# Design review: a helical minibinder against ribosomal protein bL17

The binder covered a helical face of the large ribosomal subunit protein bL17 from Deinococcus geothermalis, where small and hydrophobic side chains lie between arginine-rich loops and strands. All structures and outcomes described here were computed, and none was measured.

Target sequence: MRHGKAGRKLNRNSSARVALARAQATALLREGRIQTTLTKAKELRPYVEKLITTAKGGDLHARRLIARDIHDKDVVRKVMNEVAPRYAERQGGYTRILRVGTRRGDGVTMALIELV

Starting binder, 73 residues: SLEAALERVEDELDAYLLKVQNRIIELINLINKNPDPDGPANQEFTRVVAEMKVRMGGLEARIDELEALIAAQ

Predicted structure:
């Protein structure tokens, strides 16, 4: 199968957006919290929560699905073994978003997104 | 060949993706340790994200061009 060809979109902004989302998700899952803009935090929340829900499956298939988005193998292991089990009895609501002020340069609302 | 050129650009895009994602993660961690929305780590994060959009867009445009040339054969 051609490398990435079958699933690749021709929309260049979409690819960069996915790359940023993957990086932010990796950092959030590793550190438990990150600071970003409110808009990015709101976009990141459903993406990360889907990853956590997928990881609750606990098997090789679930791990492989997570690894498609989280390229750091240590973070994948942490998600499967530590993060997902924390939320075994919860359906969604794994993150919270807190507004933490505005950035002077452009007035953008900044937020903290964290695992609960 | 056009097909070989396409594969090289696709590989370059994938390699760049991994490198830039790691750099962005590093910057997010720096921001976490000293959160200052107007500080140098946030400024660098903004610059790196903007650069990523340009670089990935350029590589994808080359992919589009090569695919069109192959289809025209």
């Amino acid at each position: 199968m051609r490398h990435g060809k079958a699933g690749r979109k021709l929309n260049r902004n979409s690819s960069a957006r996915v790359a940023l989302a993957r990086a932010q998700a990796t950092a959030l899952l590793r550190e438990g919290r990150i600071q970003t803009t409110l808009t990015k935090a709101k976009e990141l929340r459903p993406y990360v929560e889907k990853l956590i829900t997928t990881a609750k499956g606990g098997d090789l298939h679930a791990r492989r699905l997570i690894a498609r988005d989280i390229h750091d193998k240590d973070v994948v292991r942490k998600v499967m073994n530590e993060v997902a089990p924390r939320y075994a009895e919860r359906q969604g609501g794994y993150t919270r978003i807190l507004r933490v002020g505005t950035r002077r340069g452009d007035g953008v609302t900044m937020a903290l997104i964290e695992l609960v | 060949s056009l097909e070989a050129a396409l594969e090289r650009v696709e590989d370059e895009l994938d390699a760049y993706l991994l490198k830039v994602q790691n750099r962005i993660i590093e910057l997010i961690n720096l921001i976490n340790k000293n959160p200052d929305p107007d500080g140098p780590a946030n400024q660098e994060f903004t610059r790196v994200v903007a650069e990523m959009k340009v670089r990935m867009g350029g590589l994808e445009a080359r992919i589009d061009e090569l695919e069109a040339l192959i289809a025209a054969q």

At the start, the binder's first helix laid I24, I25 and I28 across the target helix from L20 to A27. Its connecting loop met the target around R103, and its second helix ran back past target A16, S15 and R12. Each candidate was made from, and compared with, the working design, the best one up to that point.

## 1. D64Y

D64Y, late in helix 2, ranked about the same as the start and was not kept. The aspartate had formed a salt bridge with target R12, while tyrosine lay against that arginine, apparently an even exchange.

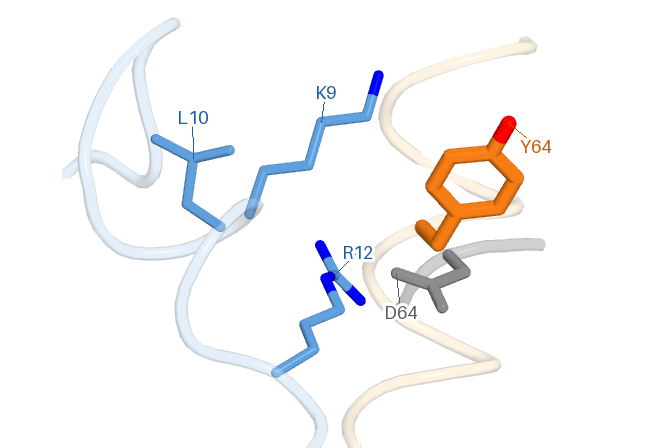
D64Y near target K9, L10 and R12, with the old side chain gray, the new one orange and target residues blue. The close-ups each come from a single predicted structure, whose polar contacts are dashed; the text goes by what most predictions agree on, which may be fewer bonds.

## 2. L6F

L6F, early in helix 1, left the ranking essentially unchanged and was set aside. Neither leucine nor the larger phenylalanine kept any contact with the target.

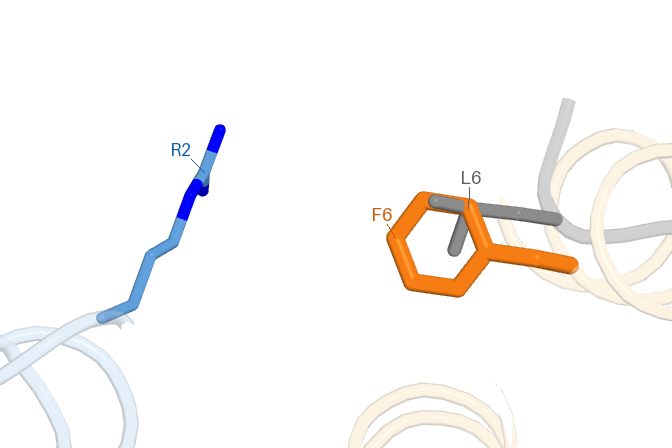
L6F with target R2.

## 3. N32H and K53L

The candidate pairing N32H in helix 1 with K53L in helix 2 ranked far worse. Binder N32 had hydrogen-bonded to the backbone of target R33 and Q35 and rested on I34, while binder K53 had only grazed target A16. The edited binder could not be placed reliably, so its contacts were unknown, and neither edit could be blamed alone.

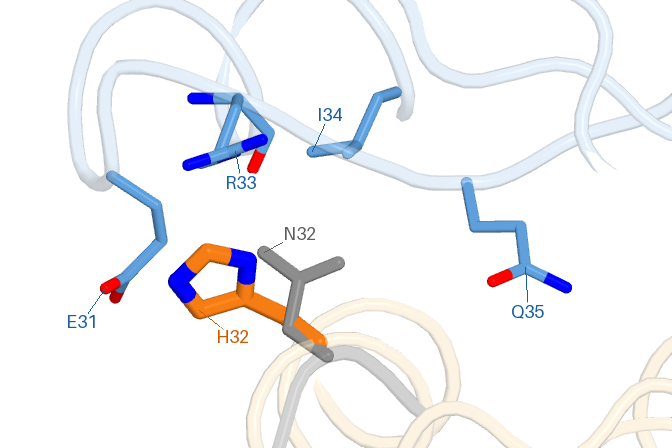
N32H with target E31, R33, I34 and Q35.

## 4. D64G

With D64G, the ranking hardly moved, and the start remained the working design. Glycine gave up the salt bridge to target R12 and put nothing in its place, suggesting that this bridge contributed little.

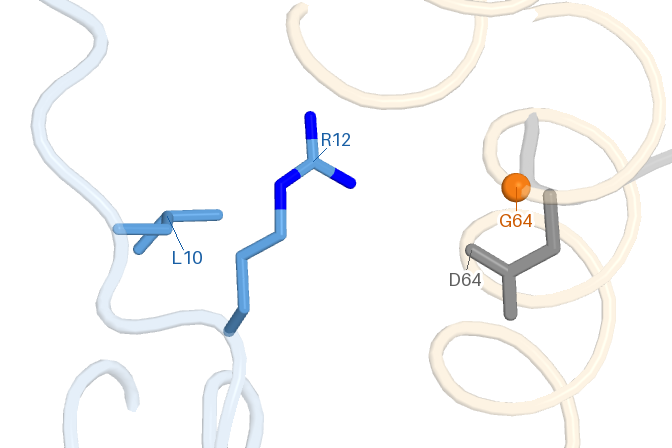
D64G near target L10 and R12.

## 5. T46D

T46D, in helix 2, ranked far better and entered the working design. Threonine had scarcely reached target R103, whereas aspartate formed a salt bridge with it. Binder F45 also gained contact with target K40. The new charge pair probably outweighed any repulsion from nearby target D106.

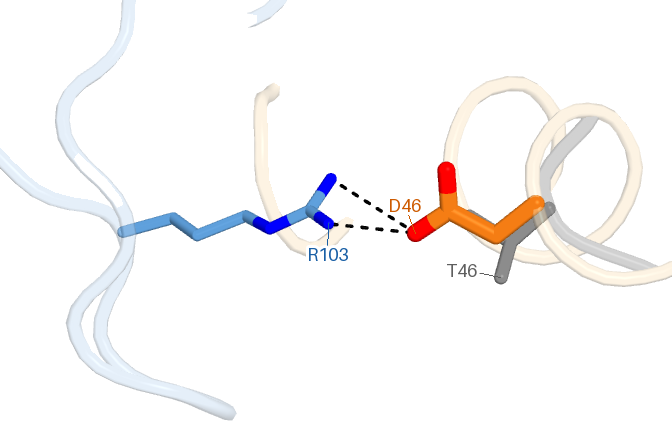
T46D with target R103.

## 6. N42K

One turn earlier in helix 2, N42K ranked far worse. Asparagine had lightly touched target R103 and M110. Lysine brought a positive charge close to that arginine, and binder D38 lost its contacts with target R103 and R104, including a backbone hydrogen bond. Repulsion or added length may have unsettled the binder's loop.

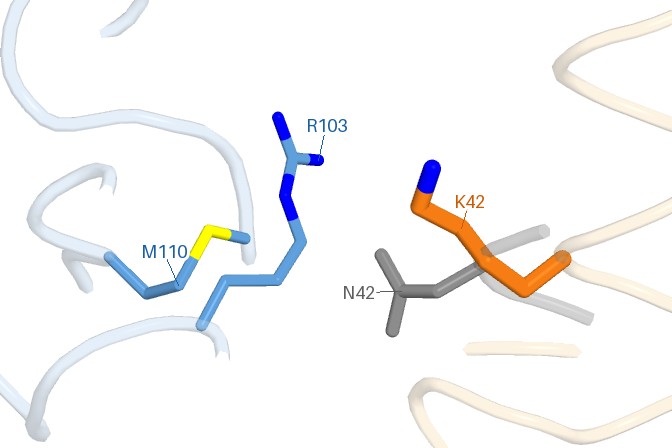
N42K beside target R103 and M110.

## 7. D64E

D64E ranked about level with the working design and was not adopted. Both acids only brushed target R12 in this background. Elsewhere, binder D14 gained a salt bridge to target K5 and binder E60 lost its packing against target R12, with no evident net effect.

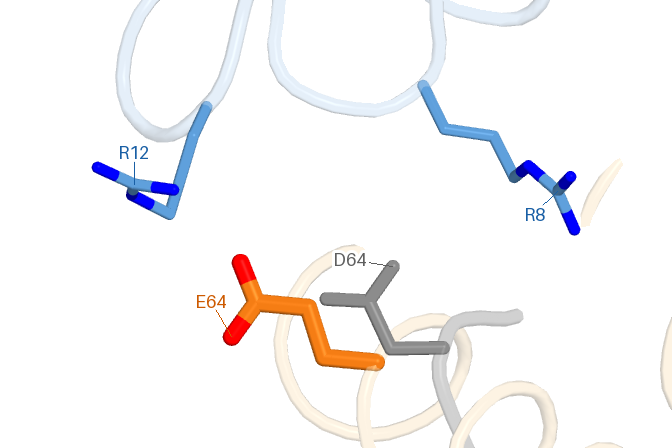
D64E near target R8 and R12.

## 8. Q21F

Q21F, midway along helix 1, ranked worse. Glutamine had lain against target A19 and R22 and hydrogen-bonded to H71. Phenylalanine touched target R22 and A23 but lost the other two contacts, so a flexible polar side chain seemed to fit better than a rigid ring.

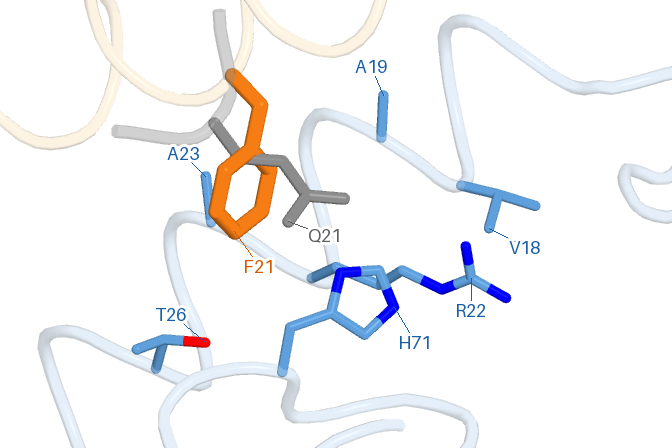
Q21F among target A19, R22, A23 and H71.

## 9. I25Q

The helix 1 edit I25Q produced a candidate that ranked far worse. Isoleucine had covered target A23 and T26, and glutamine retained only T26. Binder I28 picked up target A23, but binder I24 lost target L20. A polar amide was probably a poor substitute in this hydrophobic patch, where it would shed water for little return.

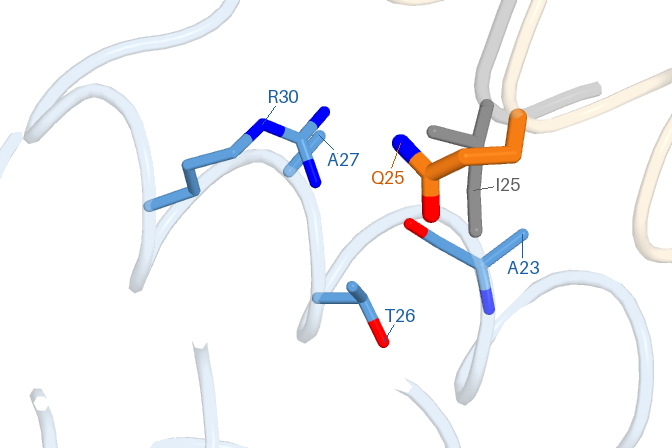
I25Q facing target A23, T26, A27 and R30.

## 10. Q21E

Q21E made no appreciable difference to the ranking, and glutamine stayed. The similarly shaped glutamate preserved the contacts with target A19, R22 and H71. It added a salt bridge to target R22, but exposed charge pairs often yield little once competition from water is counted.

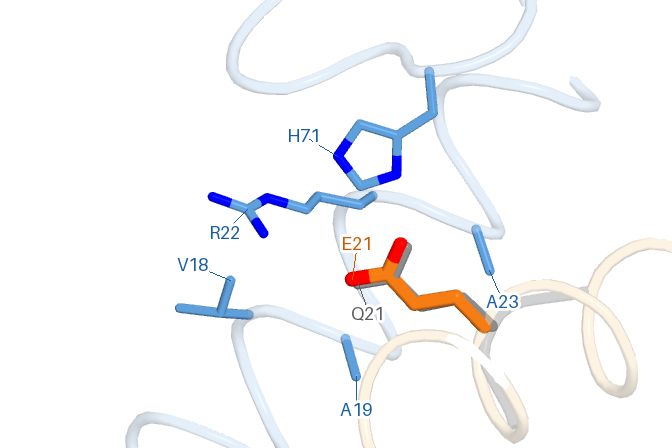
Q21E with target A19, R22 and H71.

## 11. A5E and E60D

Together, A5E in helix 1 and E60D in helix 2 ranked better, and both were carried forward. Binder position 5 had no lasting target contact in either form. At position 60, the shorter aspartate left target R12, kept a hydrogen bond to target S15 and also bonded to its backbone. Binder L13 settled against target S15, and binder M56 against target A19. The contacts made E60D the more visible change, but neither edit was tested alone.

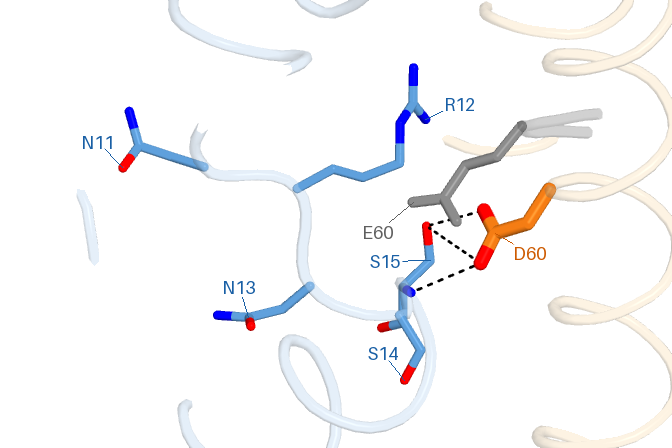
E60D near target R12, S14 and S15.

## 12. N42L

N42L ranked worse than the working design. Leucine turned a glancing touch on target M110 into packing, binder D38 gained a salt bridge to target R104, and binder D46 was no longer close to target D106. These seemingly favorable changes did not explain the result, though both substitutions at position 42 pointed to a preference for the small, neutral, polar asparagine.

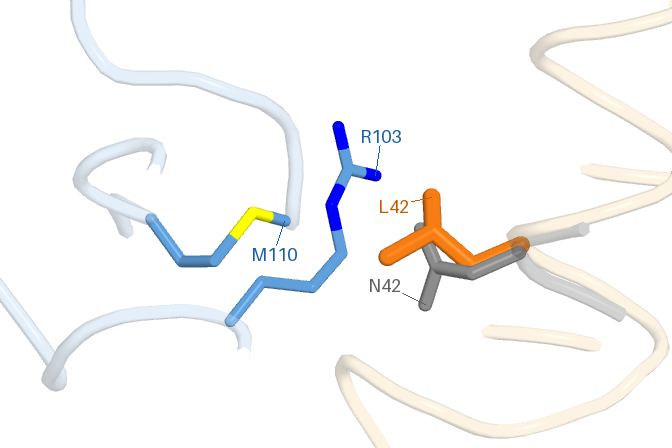
N42L beside target R103 and M110.

## 13. I24L and D60T

With I24L in helix 1 and D60T in helix 2, the candidate ranked far worse. Leucine still met target L20 and A23, and binder I28 gained contact with that alanine. Threonine rested on target R12 without aspartate's hydrogen bonds to target S15, and the contacts that binder L13 and M56 had gained in candidate 11 disappeared. Loosening around target S15 was a plausible cause, but the altered shape at position 24 could also have mattered.

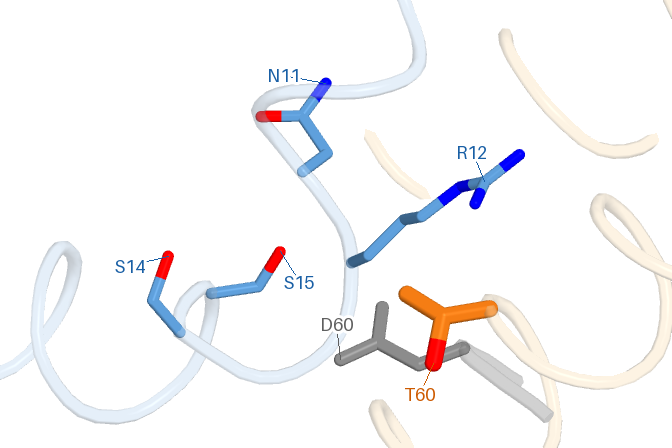
D60T near target R12, S14 and S15.

## 14. P37D and E67S

The loop edit P37D, combined with E67S near the end of helix 2, ranked worse. Proline had sat against target R103 and M110, and glutamate had skimmed target H3 and G4. Neither replacement held a contact. Binder D38 gained a salt bridge to target R104 but lost its hydrogen bond to the target G105 backbone. Proline's packing and rigidity may have been missed, although the edits were not separated.

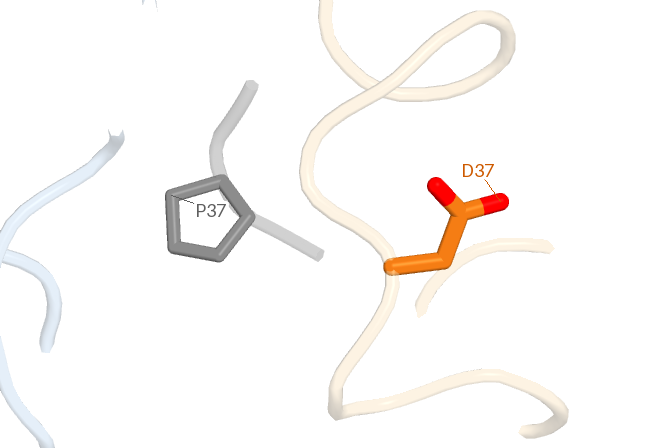
P37D, with the old binder laid onto the new pose and no target residue close enough to draw.

## 15. N32F

N32F ranked far worse. Phenylalanine leaned on target R33, but could not reproduce asparagine's hydrogen bond to that residue's backbone. This target strand appeared to need a polar partner more than added nonpolar surface.

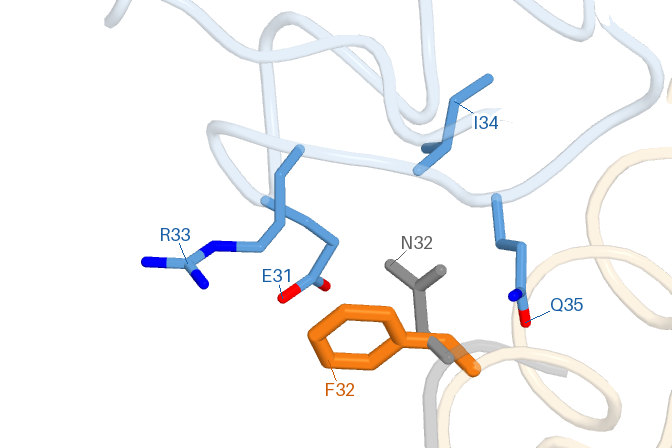
N32F with target E31, R33, I34 and Q35.

## 16. M52V

M52V, in helix 2, gave a worse-ranking candidate. Both side chains contacted target A16, but binder M56 lost target A19. Valine is shorter, branched near the backbone and less suited to helices, which may have disturbed the local fit.

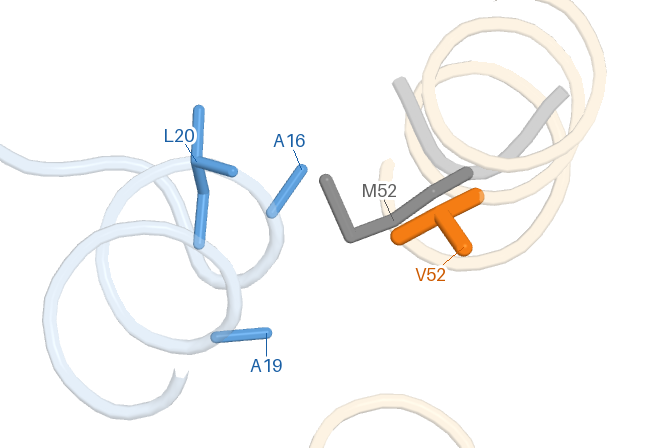
M52V facing target A16, A19 and L20.

## 17. Q21E and N32Y

Two helix 1 edits, Q21E and N32Y, ranked worse together. Glutamate again kept glutamine's contacts and added a salt bridge to target R22. Tyrosine traded the backbone hydrogen bond to target R33 for packing. Because Q21E alone had been neutral in an earlier working design, N32Y was the likelier cause.

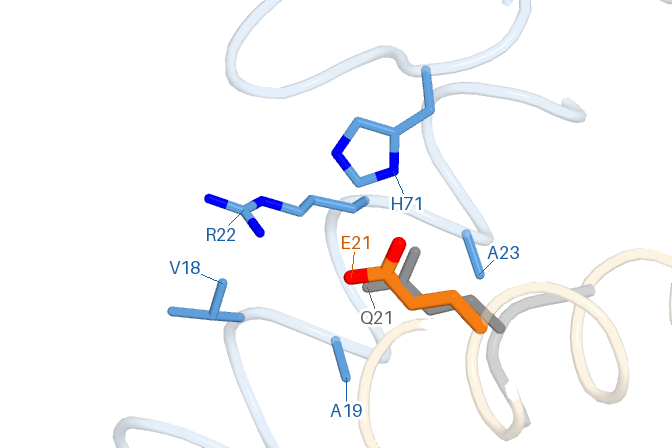
Q21E among target A19, R22, A23 and H71.

## 18. L17S

L17S, in helix 1, ranked better and joined the working design. Leucine had made only marginal contact with target S15, A19 and R22, and serine merely grazed A19. Binder Q21 gained packing against target A23 while losing its hydrogen bond to target H71, so that bond appeared dispensable. Removing bulk may have let the helix settle differently, though the contacts gave no clear explanation.

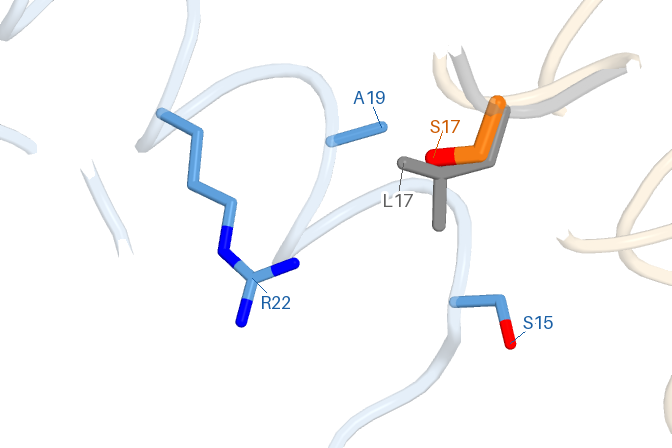
L17S near target S15, A19 and R22.

## 19. N29E

N29E, in helix 1, ranked much like the working design and was not retained. Asparagine had hardly engaged target R30 and E31, whereas glutamate lay against both. Its salt bridge to the arginine may have been offset by repulsion from the target's glutamate.

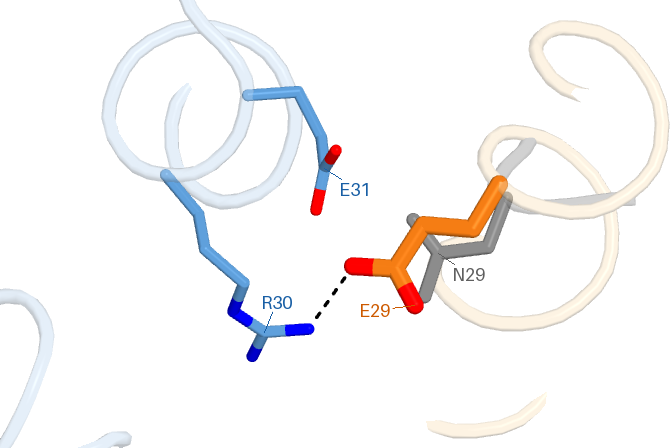
N29E beside target R30 and E31.

## The final design and the target's preferences

Candidate 18 was the best overall. It carried A5E, L17S, T46D and E60D, ranked far better than the start and had a confidently predicted interface.

Final binder: SLEAELERVEDELDAYSLKVQNRIIELINLINKNPDPDGPANQEFDRVVAEMKVRMGGLDARIDELEALIAAQ

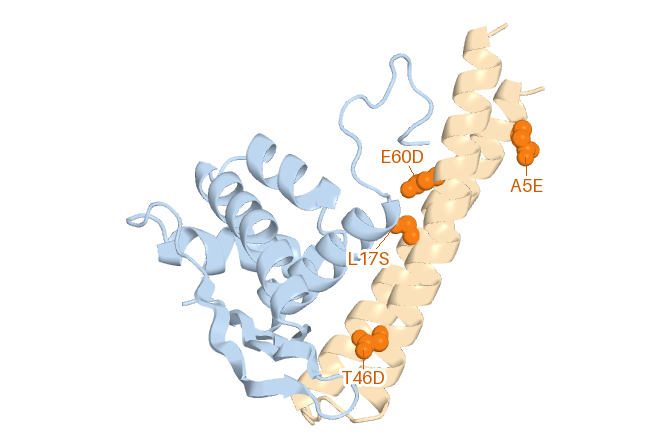
The final complex, with the target pale blue, the binder pale orange and side chains that differ from the start as orange spheres.

The predictions favored a hydrophobic center, with binder I24, I25 and I28 against the target helix and binder M52 and M56 over target A16. Around it, they favored short polar side chains with specific partners: binder N32 at the target R33 backbone, binder D46 paired with target R103 and, on evidence from paired edits only, binder D60 at target S15. In the loop, binder P37 and D38 held the target's R103 to G105 stretch.

Among the other binder positions, serine was preferred to leucine at 17, glutamine or glutamate suited 21, and 6, 29 and 64 tolerated the edits tried. The predictions argued against aromatic rings at 21 and 32, glutamine at 25, valine at 52, and replacing N42 with leucine or, especially, with lysine beside target R103.